# A minibinder against Filobasidiaceae cofilin, mutation by mutation

The starting design is a helical minibinder of 81 residues, set against the actin-binding protein cofilin from Filobasidiaceae.

Target sequence: MSSGVKPDETCLKAYDELKLGKKHKFVVYGMGEGMKTITTLKQVKLDEAGATDFETFVAELPEKECRWGVYDMEFDQGEGKRNKLVFVMWTPDDAPIRQKMVYASSKDALRKQLVGIAAEIQATSYDEITHQAVLEKCTRR

Starting binder sequence: EFSESFRRFLNDFYDDFKEYMEENGISEEELRSMDDEEELIRYVKEYLRELFEEDGEEDDEEFKEDFARQFVEFFFRYLRQ

Predicted structure:
């Protein structure tokens, strides 16, 4: 299914600011009005304490609506601290079926613009988007 | 064709569709034996109609047709082996 849905100009800009600017911890994307474009819904900056915990990212994933997101996952893998950009497609069971279909079919249009993603997660419940679940994706391909 | 992520969505959709078909008297064995593409498309579209109704969404015939044809292509290529 080619939905014809395309990311607007804010999507790559937000991603570049996350990846290259290192001023943000995560970005959330979603559909614009009428599900005709993909747009940036939120960019969350590192605060003055330098911490935005993973639960803040999960809070942006509603129980009844789909989202995409990119989270800058920091973890320790025996060689010191590592960072990997994780792409998340959130299609919760309770979201409308048409929304889920459109998000799944439109993912590649967004994903192809986001060079440097190290891990991808497709989650339908909060059990699949825990800190541990994301960590496992970052250490397995 | 089908990205890995879209294939996962379609597999999950198949699991639900299979249960719908069983509730309507068509076993998974019978479903996997179907070789009439247009007949399967009609079953998928009927299932989608019920899902849209449950969600309170407008019935979008063009969207249903497009998705149903993609799912049926996936079904013949990957699920029937």

The binder sits across a helical stretch of cofilin running from Ile97 to Lys107. Its first helix lays Phe6, Phe9 and Phe13 along that surface, while Ser5 reaches target Lys107 and Arg8 reaches target Gln122 and Glu128. From the third helix, Leu51, Phe52 and Asp55 gather around target Ile97. From the fourth, Phe63 and Phe67 rest against target Met101 and, along with Gln70, meet target Met1.

All structures and binding effects described here are computed, not measured.

## 1. Serine 5 to alanine

For the serine 5 to alanine variant, predicted affinity relative to the starting design rises. Alanine gives up the hydrogen bond to target Lys107, but still rests against that residue and now touches target Met89. A small nonpolar group probably suits this spot, and alanine also favors helix formation. Binder Phe63 and Phe67 lose contact with target Met1, and Gln70 loses its hydrogen bond there. This variant becomes the current lead.

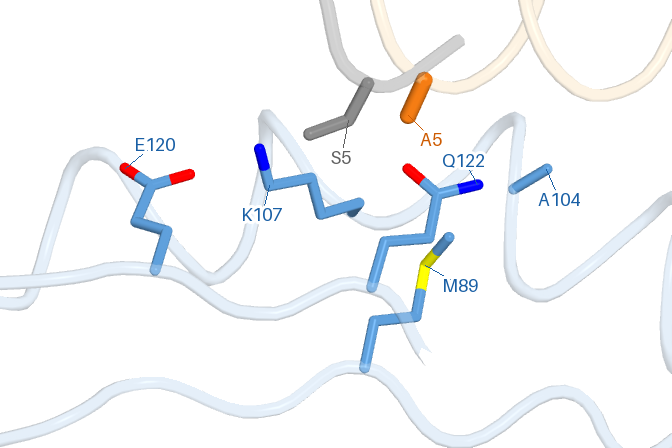
Serine 5 to alanine near target Met89, Ala104 and Lys107, with the old side chain gray, the new one orange and target residues blue. The close-ups each come from a single predicted structure, whose polar contacts are dashed; a bond that most other predictions lack is treated as absent in the text.

## 2. Phenylalanine 2 to leucine

Once phenylalanine 2 is changed to leucine, the modelled interaction stays about the same. The phenylalanine has no consistent contact with cofilin and the leucine only grazes target Met1, so little is at stake. The lead keeps Phe2.

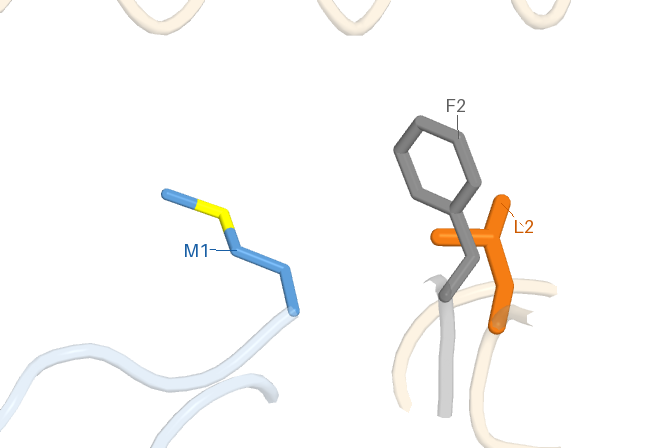
Phenylalanine 2 to leucine, shown with target Met1.

## 3. Phenylalanine 67 to alanine

The binder with phenylalanine 67 to alanine is predicted to be a much stronger hit than the current lead. Alanine still touches target Met101 despite losing the ring. Meanwhile binder Phe6 gains contact with Met101, and binder Phe13 with target Ile97. My inference is that the ring crowds the interface, and removing it lets the first helix settle more closely. Ala67 joins Ala5 in the lead.

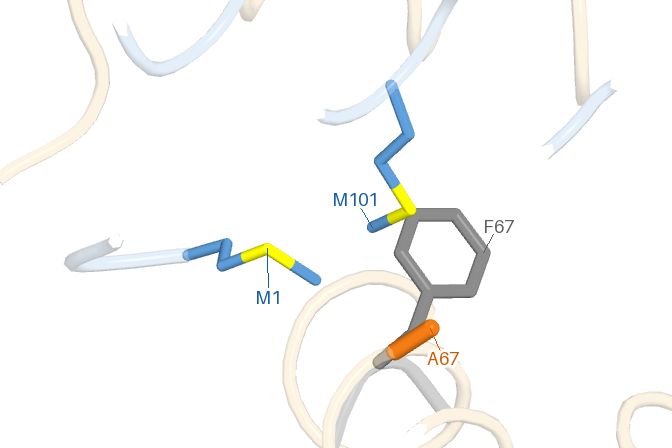
Phenylalanine 67 to alanine, shown with target Met1 and Met101.

## 4. Phenylalanine 63 to tyrosine

The computed outcome for phenylalanine 63 to tyrosine, compared with the current lead, is a loss. Both rings lie against target Arg98 and Met101, so the contacts do not explain the difference. The added hydroxyl may be costly to bury here. Phe63 stays.

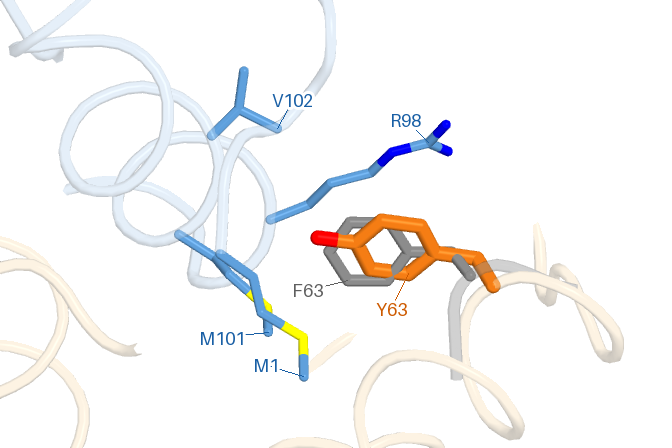
Phenylalanine 63 to tyrosine among target Met1, Arg98, Met101 and Val102.

## 5. Serine 3 to arginine

For the serine 3 to arginine variant, predicted affinity falls. Serine only brushes target Ala104 and Asp108, whereas arginine leans on Asp108 and forms a salt bridge with it. That looks attractive, but an exposed ion pair may not repay the cost of ordering a long side chain on a loop. The mutation is dropped.

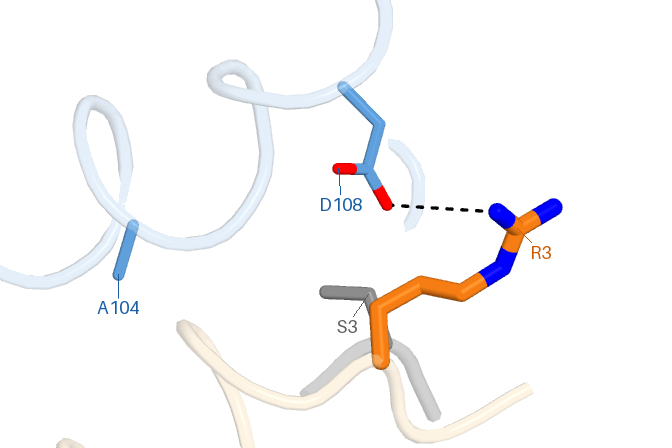
Serine 3 to arginine, shown with target Ala104 and Asp108.

## 6. Aspartate 55 to proline

Once aspartate 55 is changed to proline, the modelled interaction weakens sharply. The aspartate sits against target Pro96 and hydrogen-bonds to the backbone of Ile97, while proline holds no stable contact with cofilin. Losing that anchor probably matters, and proline may also distort the binder's third helix. The lead retains Asp55.

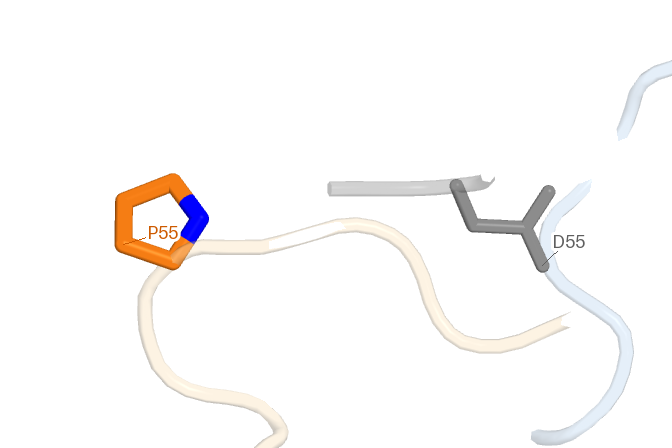
Aspartate 55 to proline, with the old binder laid onto the new pose and no target residue near enough to draw.

## 7. Aspartate 60 to asparagine

The binder with aspartate 60 to asparagine is a weaker predicted hit than the current lead. This loop aspartate forms a salt bridge with target Arg98, which the asparagine hardly reaches. The two side chains are nearly the same shape, so the missing charge is the likely cause. Asp60 is kept.

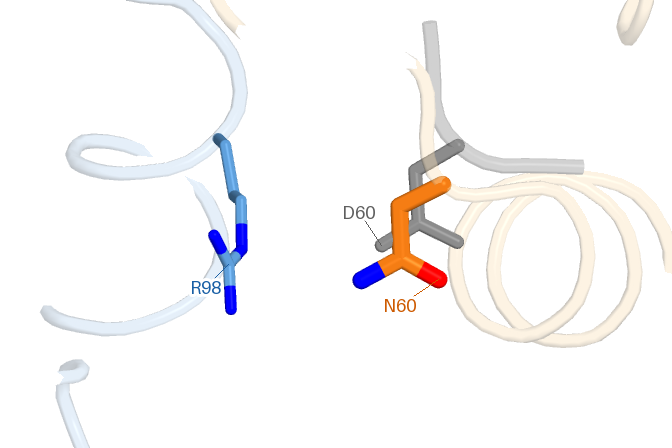
Aspartate 60 to asparagine beside target Arg98.

## 8. Phenylalanine 52 to tryptophan

The computed outcome for phenylalanine 52 to tryptophan is a large loss. Phenylalanine presses on target Ile97, but tryptophan lies against Arg98 instead, and binder Phe63 picks up target Val102. The larger ring seems unable to take the same seat, sacrificing a good hydrophobic contact. The lead is unchanged.

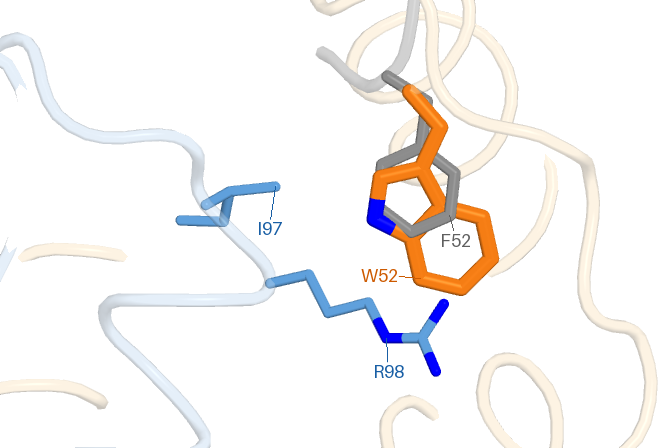
Phenylalanine 52 to tryptophan, shown with target Ile97 and Arg98.

## 9. Phenylalanine 9 to tryptophan and phenylalanine 52 to methionine

For the variant combining phenylalanine 9 to tryptophan with phenylalanine 52 to methionine, predicted affinity falls steeply. Trp9 keeps the same target neighbors as Phe9: Ile97, Lys100, Met101 and Ala104. Met52 only skims Ile97, where the ring sat firmly. Thinner cover over Ile97 could be responsible, as could crowding at position 9, and this variant cannot separate them. Neither mutation is kept.

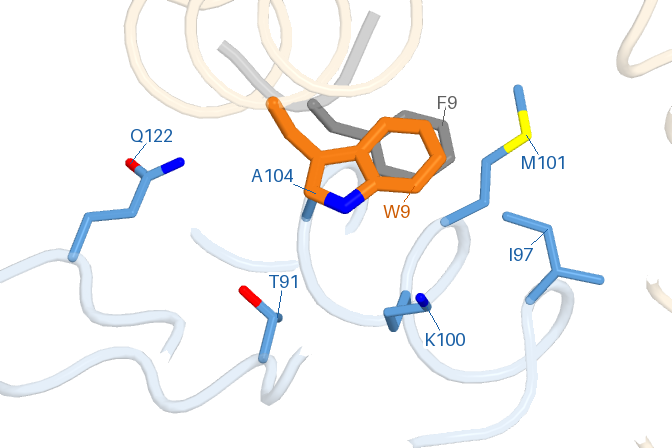
Phenylalanine 9 to tryptophan among target Thr91, Ile97, Lys100, Met101, Ala104 and Gln122.

## 10. Glutamate 57 to methionine

Once glutamate 57 is changed to methionine, the modelled interaction weakens. Methionine can lie along target Arg98, but it cannot replace the glutamate's salt bridge. As at position 60, the arginine appears to prefer an acidic partner in this loop. Glu57 stays.

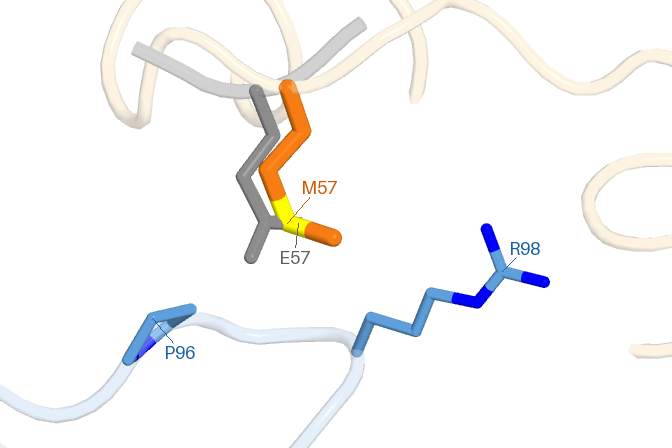
Glutamate 57 to methionine, shown with target Pro96 and Arg98.

## 11. Glutamate 50 to aspartate

The binder with glutamate 50 to aspartate is predicted to be a hit comparable to the current lead. Neither side chain engages cofilin from this position on the third helix, and the charge is preserved. The lead keeps Glu50.

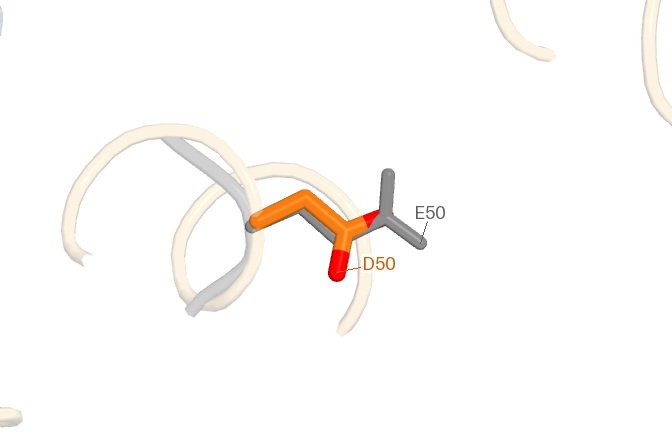
Glutamate 50 to aspartate, with no target residue close enough to draw.

## 12. Leucine 51 to isoleucine and glutamine 70 to leucine

The computed outcome for leucine 51 to isoleucine together with glutamine 70 to leucine is a large loss. Position 51 still meets target Ile97 and position 70 still meets target Met1, but binder Asp55 loses contact with target Pro96. The β-branched isoleucine might shift the third helix, or position 70 might need its polar amide. The contacts do not settle which, and both mutations are set aside.

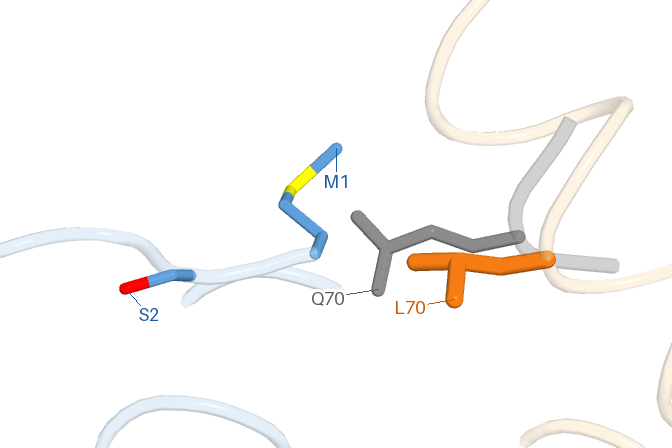
Glutamine 70 to leucine near target Met1 and Ser2.

## 13. Phenylalanine 9 to leucine and aspartate 60 to glutamate

For the variant combining phenylalanine 9 to leucine with aspartate 60 to glutamate, predicted affinity drops sharply. Leu9 holds target Lys100 and Met101 but lets go of Ile97 and Ala104, while Glu60 preserves the salt bridge to Arg98. Binder Phe13 gains target Met101, and Phe63 gains Val102. I suspect leucine underfills the site, although the longer acid may also contribute. Neither change carries forward.

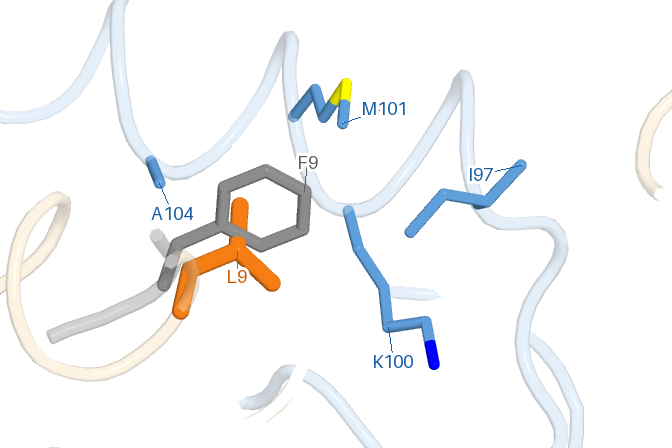
Phenylalanine 9 to leucine among target Ile97, Lys100, Met101 and Ala104.

## 14. Glutamate 58 to aspartate

Once glutamate 58 is changed to aspartate, the modelled interaction persists essentially unaltered. Although it shares a loop with Glu57 and Asp60, this position makes no lasting contact with cofilin in either form. Glu58 remains.

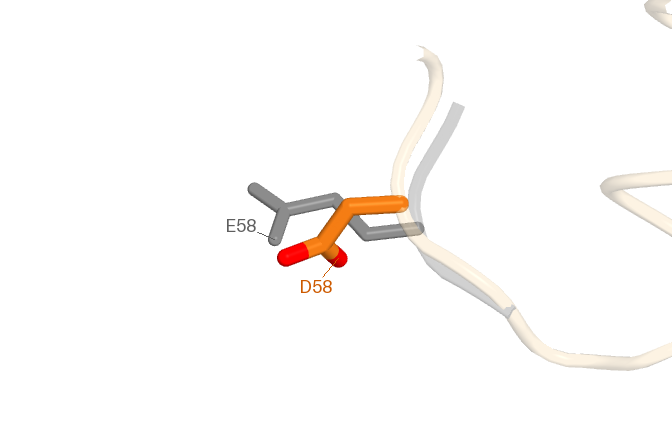
Glutamate 58 to aspartate, with no target residue within drawing range.

## 15. Phenylalanine 6 to methionine and phenylalanine 63 to tryptophan

The binder with phenylalanine 6 to methionine and phenylalanine 63 to tryptophan is a stronger predicted hit than the current lead. Both positions keep their target partners: Met101, Ala104 and Ser105 for Met6, and Arg98 and Met101 for Trp63. Around them, binder Ala5 takes up contact with target Ala104 as Phe9 releases it, Arg8 gains a hydrogen bond to target Thr124, and Gln70 reaches target Met101.

A flexible methionine and a broader ring may fit together better around Met101, but neither can be credited alone. The result does suggest that bulk was not tyrosine's problem at position 63. Both mutations enter the lead.

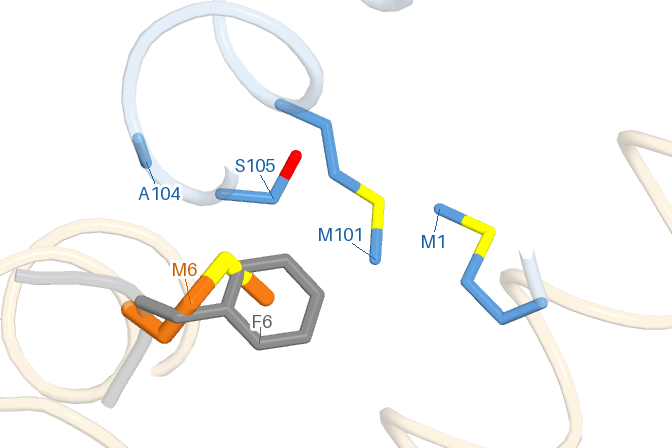
Phenylalanine 6 to methionine, shown with target Met1, Met101, Ala104 and Ser105.

## 16. Isoleucine 26 to valine

The computed outcome for isoleucine 26 to valine, compared with the current lead, is a wash. This conservative trim falls in a binder loop that does not engage cofilin before or after. Ile26 is retained.

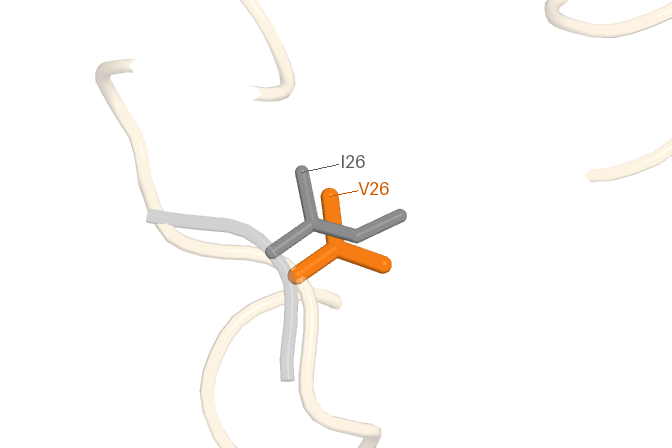
Isoleucine 26 to valine, with no target residue nearby to draw.

## The resulting design

The best design overall is variant 15, which carries Ala5, Met6, Trp63 and Ala67. It is predicted to bind far better than the starting design, and its interface is modelled with confidence.

Final binder sequence: EFSEAMRRFLNDFYDDFKEYMEENGISEEELRSMDDEEELIRYVKEYLRELFEEDGEEDDEEWKEDAARQFVEFFFRYLRQ

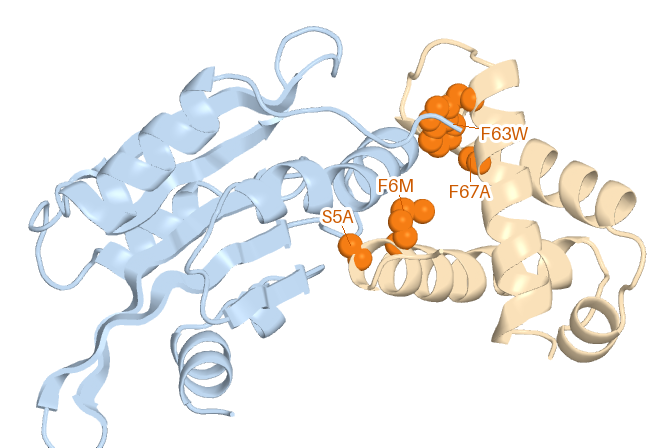
The whole final complex, with cofilin pale blue, the binder pale orange and side chains that differ from the start as orange spheres.

## What this cofilin wants from a binder

The predictions favor close hydrophobic packing around target Ile97 and Met101. Binder Phe9 spans both, and Phe13, Leu48, Leu51 and Phe52 complete the cover over Ile97. Phenylalanine is the best-supported choice at 9 and 52, though position 9 is only varied alongside other mutations. Around Met101, the favored arrangement pairs Met6 with Trp63 and leaves a small alanine at 67. Alanine also suits position 5, beside target Met89 and Lys107.

At the rim, the models favor Asp55 against the backbone of target Ile97, and acids at 57 and 60 for target Arg98. Binder Arg8 ties into target Gln122, Thr124 and Glu128, and Asp66 and Gln70 meet target Met1, but the contribution of these contacts is never isolated.

The predictions argue against a bulky ring at 67, tryptophan at 52, tyrosine at 63, proline at 55, arginine at 3, and neutralizing either acidic partner of Arg98. The substitutions tried at the peripheral positions 2, 26, 50 and 58 make little computed difference.